# Reading an antibody interface on a bacterial RidA family protein

The target was a bacterial protein of the RidA family, and the binder was an antibody Fv.

Target sequence: MKRQSVYTGKPVEKKYQYAPGVVARKAGLLFVAGQAGWDENGDIVGVGDPTAQARQAFENLKAVLERAGASLADVVKETEYVTDLALYRDIARVRKDYFPDNFPAATLVEVKGLFKKGQVFEIEAIAVVE

Starting Fv: VH: EVQLVESGGGVVQPGRSLRLSCAASGFTFSDNHMHWVRQAPGKGPEWVAVIIAKSGRTHSADSVKGRFTISRDNSFNTLYLQMNSLGPEDTAVYYCARETNISSGNNIIAVIDFWGQGTLVTVSS VL: QSVLTQPPSVSGAPGQRVTISCTGSSSNNGIIYFVHWYQQLPGRAPKLLIFDNNKRPSGVPDRFSGSKSGTSASLAITGLQTEDEAYYYCQSDGSKDFEDVFGGGTKVTVL

Modelled complex:
Amino acid sequence: MKRQSVYTGKPVEKKYQYAPGVVARKAGLLFVAGQAGWDENGDIVGVGDPTAQARQAFENLKAVLERAGASLADVVKETEYVTDLALYRDIARVRKDYFPDNFPAATLVEVKGLFKKGQVFEIEAIAVVE
Amino acid sequence: EVQLVESGGGVVQPGRSLRLSCAASGFTFSDNHMHWVRQAPGKGPEWVAVIIAKSGRTHSADSVKGRFTISRDNSFNTLYLQMNSLGPEDTAVYYCARETNISSGNNIIAVIDFWGQGTLVTVSS
Amino acid sequence: QSVLTQPPSVSGAPGQRVTISCTGSSSNNGIIYFVHWYQQLPGRAPKLLIFDNNKRPSGVPDRFSGSKSGTSASLAITGLQTEDEAYYYCQSDGSKDFEDVFGGGTKVTVL
Repeated sequence: MKRQSVYTGKPVEKKYQYAPGVVARKAGLLFVAGQAGWDENGDIVGVGDPTAQARQAFENLKAVLERAGASLADVVKETEYVTDLALYRDIARVRKDYFPDNFPAATLVEVKGLFKKGQVFEIEAIAVVE
Repeated sequence: EVQLVESGGGVVQPGRSLRLSCAASGFTFSDNHMHWVRQAPGKGPEWVAVIIAKSGRTHSADSVKGRFTISRDNSFNTLYLQMNSLGPEDTAVYYCARETNISSGNNIIAVIDFWGQGTLVTVSS
Repeated sequence: QSVLTQPPSVSGAPGQRVTISCTGSSSNNGIIYFVHWYQQLPGRAPKLLIFDNNKRPSGVPDRFSGSKSGTSASLAITGLQTEDEAYYYCQSDGSKDFEDVFGGGTKVTVL
């Protein structure tokens, strides 16, 4: 197949019309949809706690990668969306725990808002897969 | 041919520990997420834990969290389950199980496609 | 406790058709994308029978078939044979990462 979808099975993945991951087979690339810091039902974890929210988003990213047979070490590009650049220091600390070396190409941007009330962080990624 | 051979089961008293082993052969063990699944007498299977290929991250059922630890040794193609603080509710046949990614139409599907024959753990006084 | 509900037993005569339902809960844990089915002969380990709702692994006879609609799935056995007497379990993803959820099982009795 030229492209294939990857699901973790969490209920939130059925709430909205998207695939958590899509593999472009010939290119050997996995595209991971934006991961919010939310639980399996789509409720934001750690409202008012940007560090907890970011950690949950990275854990959700890991789950999609692992379902596709990949890991964080396979990520070549990541994009982080924040609602306030004052959060940068907190976000950078979390990022270090998940990307400690072999850094992906990275983007961080401030946006006017994110999808869920209380959401301050979102991350998307592109990884290599075999 | 794929083989998964569990060992280490037996009869133990409540509160004691046991370590199960699963010897794998016939496939590239390090490529697969590996599971433990247990089945109490007369009951359906109950998922216990998984260890992720490559990263070694683990997930476990709430019923065993903090008591059971799944681990693997890719050099010896062996999966382990360390079971601490055993109680009567842990009495079951414990199966080692392989997860495989299967290309299925427009999806990549993770499925448990092979189970060992199991090893019986009985917790009784 | 299982979030996948199966009838405890079904029975049929040789040559007949039997079906086994597997229903997910309406709770957050009851969402089913992919249902797999396992056959467990007495004293044996479960064996993969159907994966991805309706697909058969190599070596599984075509008298075994699966289907899914919403949070419900069904396994059908046509041309029932005495060797089909076994327990059958459905399985789906749980609500948490890498969690697997099994049905309580259905005993198929061949009369």

Binder residues carry the prefix H: (heavy chain) or L: (light chain) and are numbered sequentially along each chain. Residues without a prefix belong to the target.

The site had three parts. A strand from Gln4 to Val6 formed hydrogen bonds with CDR-H3. The stretch from Tyr7 to Lys14 faced CDR-L1 and CDR-L3. A charged helix bearing Glu59, Lys62, Glu66 and Arg67 met both chains.

All structures and binding effects here were computed, not measured, and may be mistaken. Each mutant was made from, and compared with, the best design at that point, called the parent.

## H:Ser104Gly and L:Ser95Asp

H:Ser104 in CDR-H3 grazed Gln4, and L:Ser95 in CDR-L3 rested against Pro11. The binding prediction for this mutant was a large loss, and the parent was kept. No reliable complex emerged. Glycine may have loosened the loop, or aspartate may have been ill suited to the nonpolar proline ring and nearby Glu40.

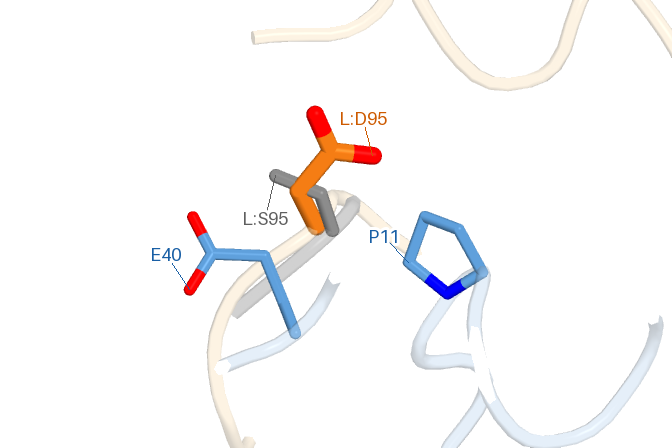
L:Ser95Asp near Pro11 and Glu40, with the old side chain gray, the new one orange and target residues blue. Only one of the repeated predictions is pictured each time, with dashes for its possible hydrogen bonds; the text follows the consensus of the predictions, so the two can differ.

## H:Glu99Arg and H:Ser103Tyr

In CDR-H3, H:Glu99 formed a salt bridge with Arg67, and H:Ser103 hydrogen-bonded to Gln4. The mutant was predicted to associate less readily than the parent and was dropped. H:Arg99 had no stable partner, while H:Tyr103 lay against Gln4 and Arg25 without the hydrogen bond. Contacts with Pro11, Ala63 and Arg67 were also lost elsewhere. Charge reversal beside Arg67 and added bulk beside Gln4 were both plausible causes.

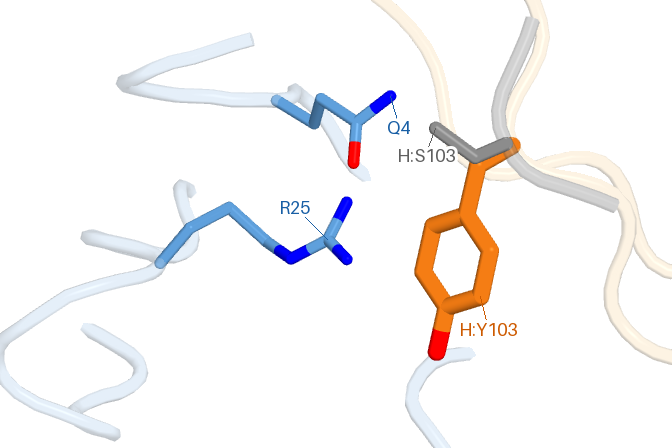
H:Ser103Tyr with Gln4 and Arg25.

## H:Gly105Lys and L:Asp93Glu

The backbone of H:Gly105 hydrogen-bonded to Gln4, and L:Asp93 in CDR-L3 formed a salt bridge with Arg67. When these changes were introduced, predicted binding was greatly weakened, so the parent stayed. The mutant could not be placed with confidence. Lysine may not have tolerated a loop shape open to glycine, or the longer acid may have fitted Arg67 poorly.

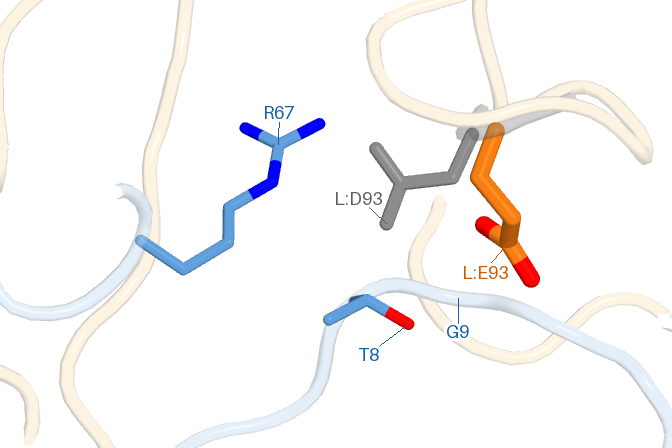
L:Asp93Glu with Thr8, Gly9 and Arg67.

## H:Arg57Phe and L:Phe98Asn

H:Arg57 in CDR-H2 bridged Glu59 and Glu66, while lying against the like-charged Lys62. L:Phe98 in CDR-L3 covered Glu66 and Arg67. Bearing both changes, the Fv was expected to bind far less strongly and was discarded. Its position on the target was uncertain. Removing charge pairing and aromatic cover from the same helix probably explained this, though their shares were unknown.

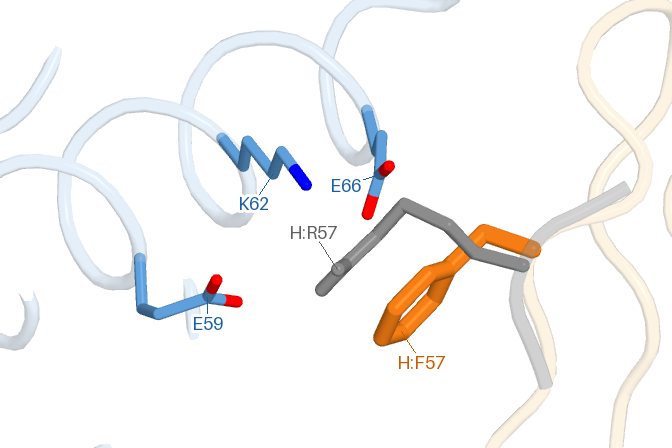
H:Arg57Phe with Glu59, Lys62 and Glu66, the mutant overlaid on the parent's pose.

## L:Tyr33Phe

L:Tyr33 in CDR-L1 touched Tyr7, Gly9, Glu13 and Lys14, and hydrogen-bonded to the backbone of Glu13 and Lys14. The computed verdict was a roughly equivalent binder, and tyrosine was retained. Phenylalanine kept the ring contacts without the hydrogen bonds, suggesting that the hydroxyl added little net benefit.

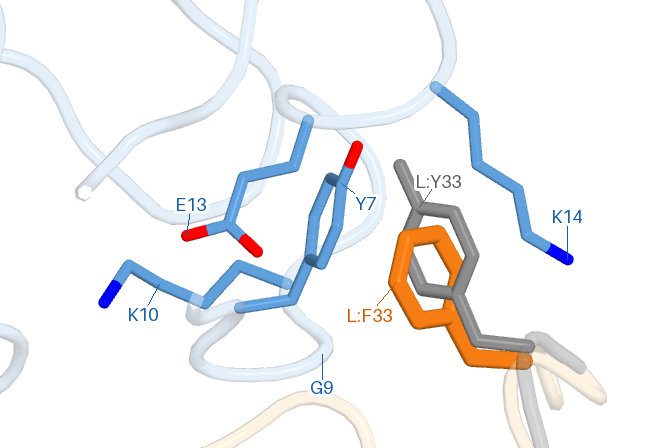
L:Tyr33Phe with Tyr7, Gly9, Lys10, Glu13 and Lys14.

## H:Ser55Thr and L:Ile32Tyr

H:Ser55 in CDR-H2 brushed Glu66, and L:Ile32 in CDR-L1 brushed Lys14. The predicted effect on binding was a gain, and this mutant became the parent. H:Thr55 lightly touched Glu66 and Ser71, L:Tyr32 made no lasting contact, and L:Tyr33 left Gly9. These contacts did not explain the gain, and neither change could be credited alone.

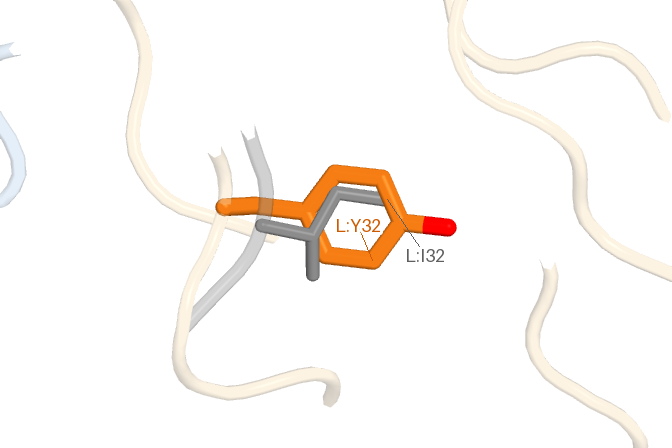
L:Ile32Tyr, with no target residue near enough to be drawn.

## H:Ile52Arg and H:Asn107Asp

H:Ile52 in CDR-H2 leaned on Glu66, and the backbone of H:Asn107 in CDR-H3 hydrogen-bonded to Gln4. This mutant was modelled as associating much less readily than the parent and was set aside. No dependable binding geometry was found. Although arginine complements glutamate in charge, it may have crowded a spot that H:Arg57 already served. Aspartate may also have disturbed CDR-H3.

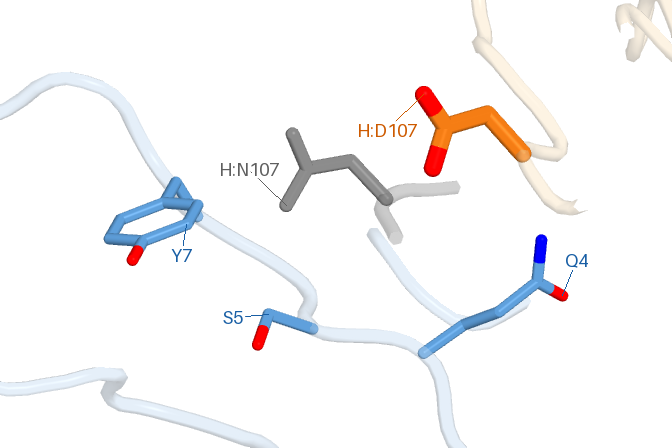
H:Asn107Asp with Gln4, Ser5 and Tyr7, the mutant overlaid on the parent's pose.

## H:Asn106Asp and L:Phe98Gly

H:Asn106 paired backbone to backbone with Ser5, and L:Phe98 lay over Glu66 and Arg67. With these changes in the parent, computed binding fell sharply, and neither was kept. The model gave no trustworthy complex. Losing the phenyl ring was again a suspect, but so was the new charge beside the strand.

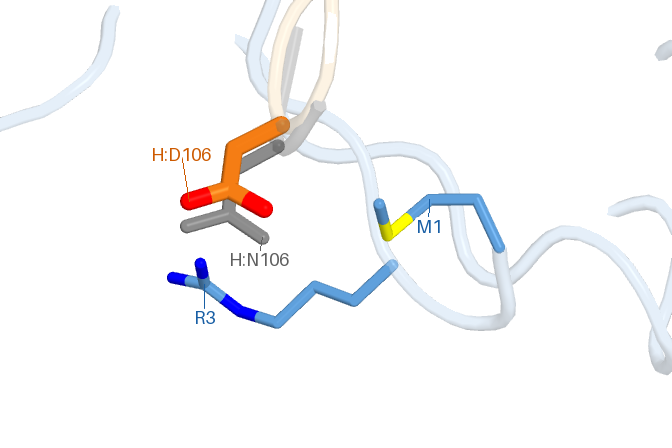
H:Asn106Asp with Met1 and Arg3.

## H:Asn107Thr

H:Asn107 held Gln4 through its backbone. Bearing threonine there, the Fv was predicted to bind less strongly, so asparagine stayed. H:Thr107 touched Tyr7, but both it and H:Gly105 lost their hydrogen bonds to Gln4, and H:Ile108 left Val6. L:Ser95 shifted from Pro11 to Glu40, and L:Tyr33 regained Gly9. Asparagine probably supported the loop shape that fitted the strand.

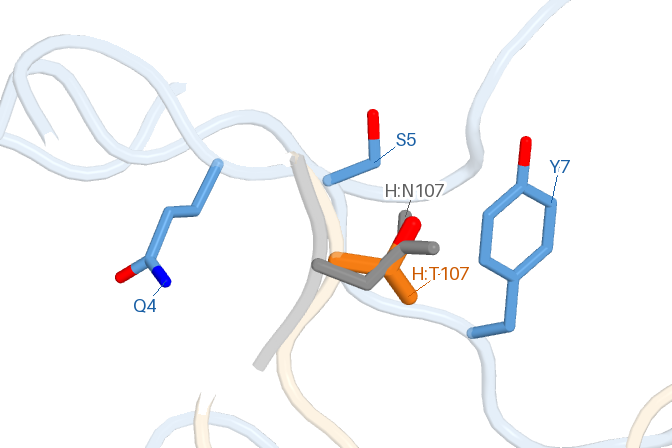
H:Asn107Thr with Gln4, Ser5 and Tyr7.

## H:Asn106His and H:Asn107Lys

These neighbors made backbone hydrogen bonds to Ser5 and Gln4, respectively. The predicted verdict was an impaired binder, and the parent remained. Both bonds survived, H:His106 reached Met1 and L:Tyr33 regained Gly9, but L:Phe34 lost Tyr7. The contacts gave no clear cause, though intact backbone bonds were evidently not sufficient.

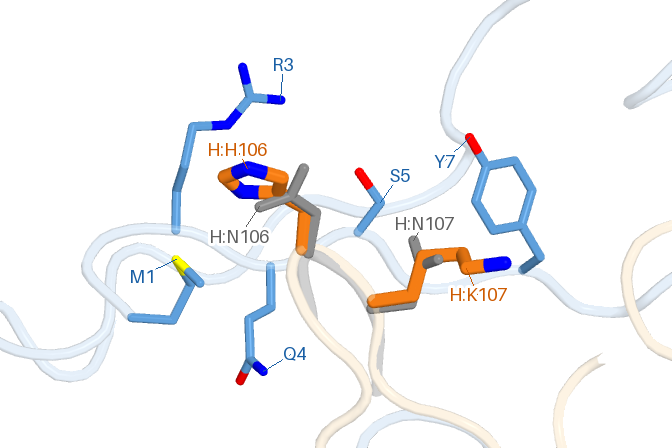
H:Asn106His and H:Asn107Lys with Met1, Arg3, Gln4, Ser5 and Tyr7.

## H:Ser103Asp

H:Ser103 hydrogen-bonded to Gln4. The binding prediction for aspartate was a loss, and serine was kept. H:Asp103 still bonded to Gln4, but the backbone bond from H:Asn107 disappeared. Taken with the earlier tyrosine, this suggested that a small, neutral side chain best suited the network around Gln4.

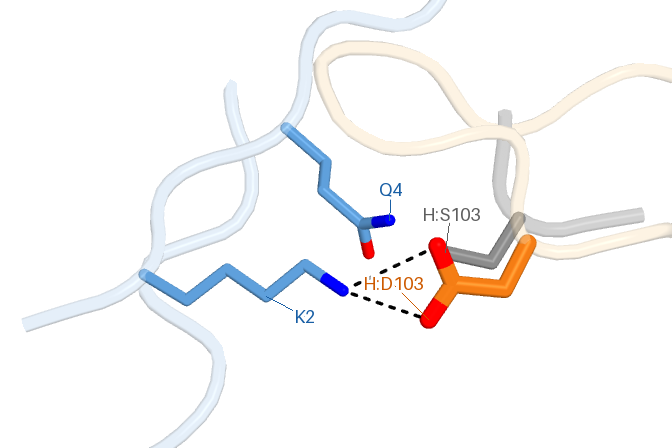
H:Ser103Asp with Lys2 and Gln4.

## H:Glu99Tyr and H:Asn107Tyr

H:Glu99 paired with Arg67, and H:Asn107 bonded to Gln4. The double tyrosine mutant was expected to associate less readily and was not carried forward. H:Tyr99 only skimmed Arg67, while H:Tyr107 traded the hydrogen bond for contact with Ser5 and Tyr7. H:His33 lost its bond to the Glu66 backbone, H:Ala110 left Arg67, and L:Phe34 left Tyr7. The bulky rings may have displaced their neighbors.

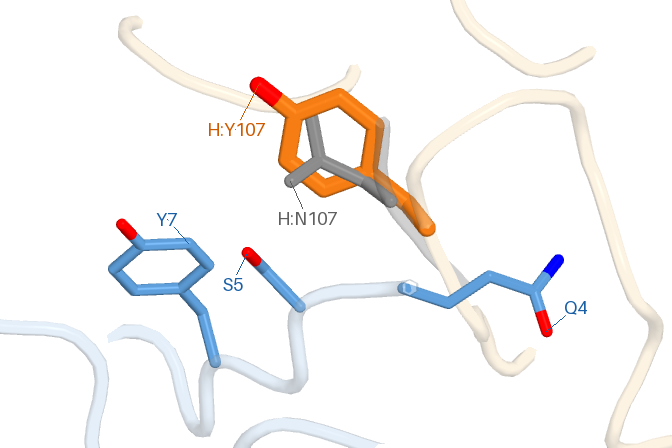
H:Asn107Tyr with Gln4, Ser5 and Tyr7.

## H:Asn101Leu

H:Asn101 in CDR-H3 hydrogen-bonded to the backbone of Arg67. When leucine was introduced, predicted binding improved, and the mutant became the parent. H:Leu101 lightly touched Arg67, Ala68 and Gly69 at the end of the helix. Nonpolar cover there may have been worth more than a hydrogen bond that had to compete with water.

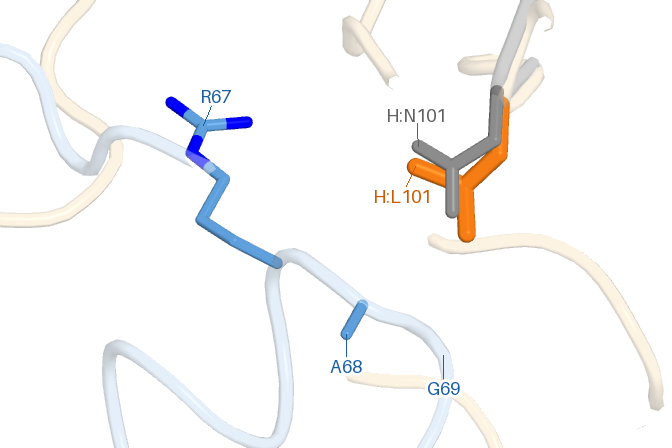
H:Asn101Leu with Arg67, Ala68 and Gly69.

## H:Ile52Arg and L:Tyr32Thr

In this parent, H:Ile52 contacted Glu66, and L:Tyr32 had settled against Lys14. Carrying both changes, the Fv was computed to bind much less strongly and was rejected. Its placement was unreliable. H:Ile52Arg had now accompanied a large predicted loss with different partners, which cast suspicion on it, although removing the ring from Lys14 could also have mattered.

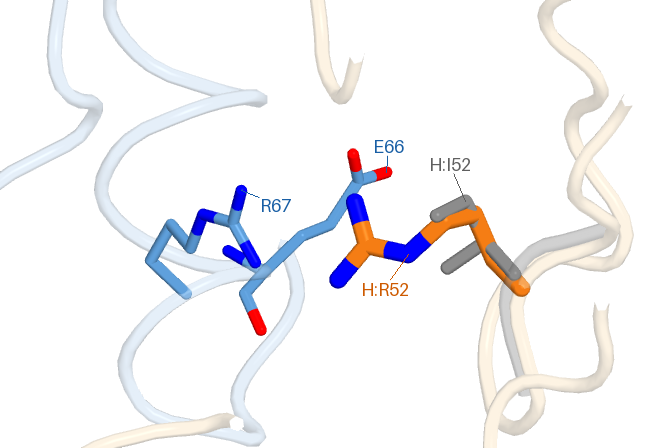
H:Ile52Arg with Glu66 and Arg67, the mutant overlaid on the parent's pose.

## L:Ser95Pro and L:Asp100Gln

In CDR-L3, L:Ser95 touched Pro11, while L:Asp100 had no regular target partner. The computed verdict was an improved binder, which became the parent. L:Pro95 kept the Pro11 contact, L:Gln100 stayed clear of the target, and H:Glu99 lost its salt bridge to Arg67. Proline may have stiffened the loop while offering a nonpolar face, but removing the charge at L:100 could also have contributed.

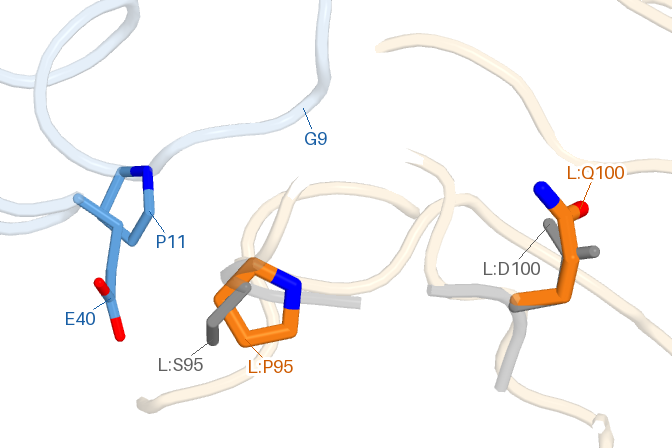
L:Ser95Pro and L:Asp100Gln with Gly9, Pro11 and Glu40.

## H:Ile52Lys and L:Asp93His

H:Ile52 sat against Glu66, and L:Asp93 formed a salt bridge with Arg67. The predicted effect was a large loss, and the parent stood. H:Lys52 gained a salt bridge to Glu66 and L:Pro95 reached Glu40, but L:His93 only grazed Arg67. H:His33 and H:Gly105 lost their hydrogen bonds, and H:Leu101 left Ala68. The new ion pair apparently could not offset leaving Arg67 unpaired and disturbing the surrounding fit.

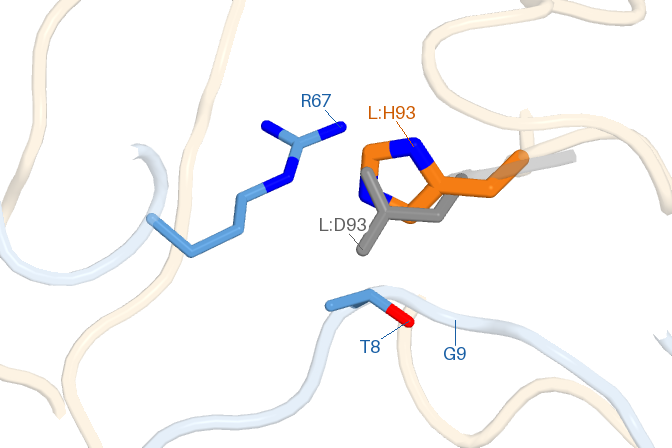
L:Asp93His with Thr8, Gly9 and Arg67.

## L:Gly94Leu and L:Pro95Phe

In CDR-L3, L:Gly94 brushed Thr8 and Gly9, and L:Pro95 met Pro11. The mutant was predicted to associate far less readily and was not adopted. The L:Leu94 backbone bonded to Arg67, L:Phe95 spread over Gly9, Lys10, Pro11 and Glu40, and L:Tyr33 regained Gly9. However, L:Asp97 lost its salt bridge to Lys10, L:Lys96 left Glu40, and L:Phe34 left Tyr7. The added bulk probably rearranged the loop.

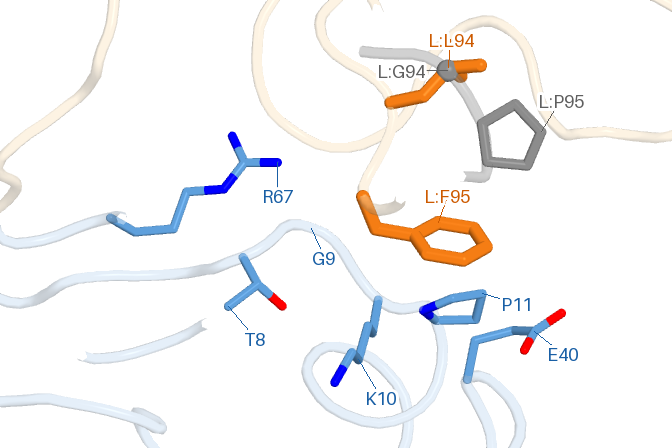
L:Gly94Leu and L:Pro95Phe with Thr8, Gly9, Lys10, Pro11, Glu40 and Arg67, the parent overlaid on the mutant's pose.

## The resulting design

The best design carried H:Ser55Thr, H:Asn101Leu, L:Ile32Tyr, L:Ser95Pro and L:Asp100Gln. It was predicted to bind far better than the starting Fv, with a confidently modelled interface.

Final Fv: VH: EVQLVESGGGVVQPGRSLRLSCAASGFTFSDNHMHWVRQAPGKGPEWVAVIIAKTGRTHSADSVKGRFTISRDNSFNTLYLQMNSLGPEDTAVYYCARETLISSGNNIIAVIDFWGQGTLVTVSS VL: QSVLTQPPSVSGAPGQRVTISCTGSSSNNGIYYFVHWYQQLPGRAPKLLIFDNNKRPSGVPDRFSGSKSGTSASLAITGLQTEDEAYYYCQSDGPKDFEQVFGGGTKVTVL

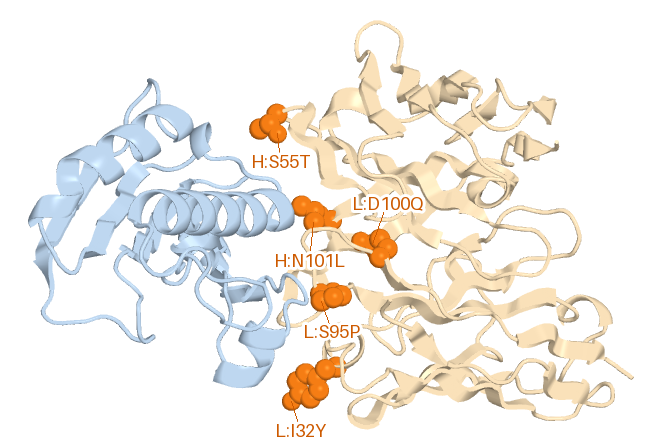
The whole final complex, with the target pale blue, the binder pale orange and side chains that differ from the start as orange spheres.

## What the predictions favor against this target

Along the Gln4 to Val6 strand, the predictions favored the original CDR-H3 residues: a small neutral hydroxyl at H:103 and the backbone bonds of H:Gly105, H:Asn106, H:Asn107 and H:Ile108. Single changes supported keeping H:Ser103 and H:Asn107, even though their replacements still touched the target.

On the helix, the favored arrangement put H:Arg57 against Glu59 and Glu66, L:Asp93 against Arg67, and nonpolar H:Ile52 and L:Phe98 over Glu66. That evidence came from paired changes and was less certain. The clearest single predicted gain was leucine at H:101, beside Ala68. The H:Glu99 salt bridge appeared dispensable, although mutants with arginine or tyrosine there had weaker predicted binding.

From Tyr7 to Lys14, the favored design offered aromatic rings at L:32, L:33 and L:34, with the L:33 hydroxyl optional. It also kept CDR-L3 compact, with L:Gly94, L:Pro95 against Pro11, and L:Asp97 paired with Lys10.

The changes to avoid, by these predictions, were long basic side chains at H:52, added charge or bulk where CDR-H3 met the strand, loss of the L:98 ring, and large residues at L:94 and L:95. New contacts repeatedly failed to improve predicted binding when they came at the expense of the existing fit.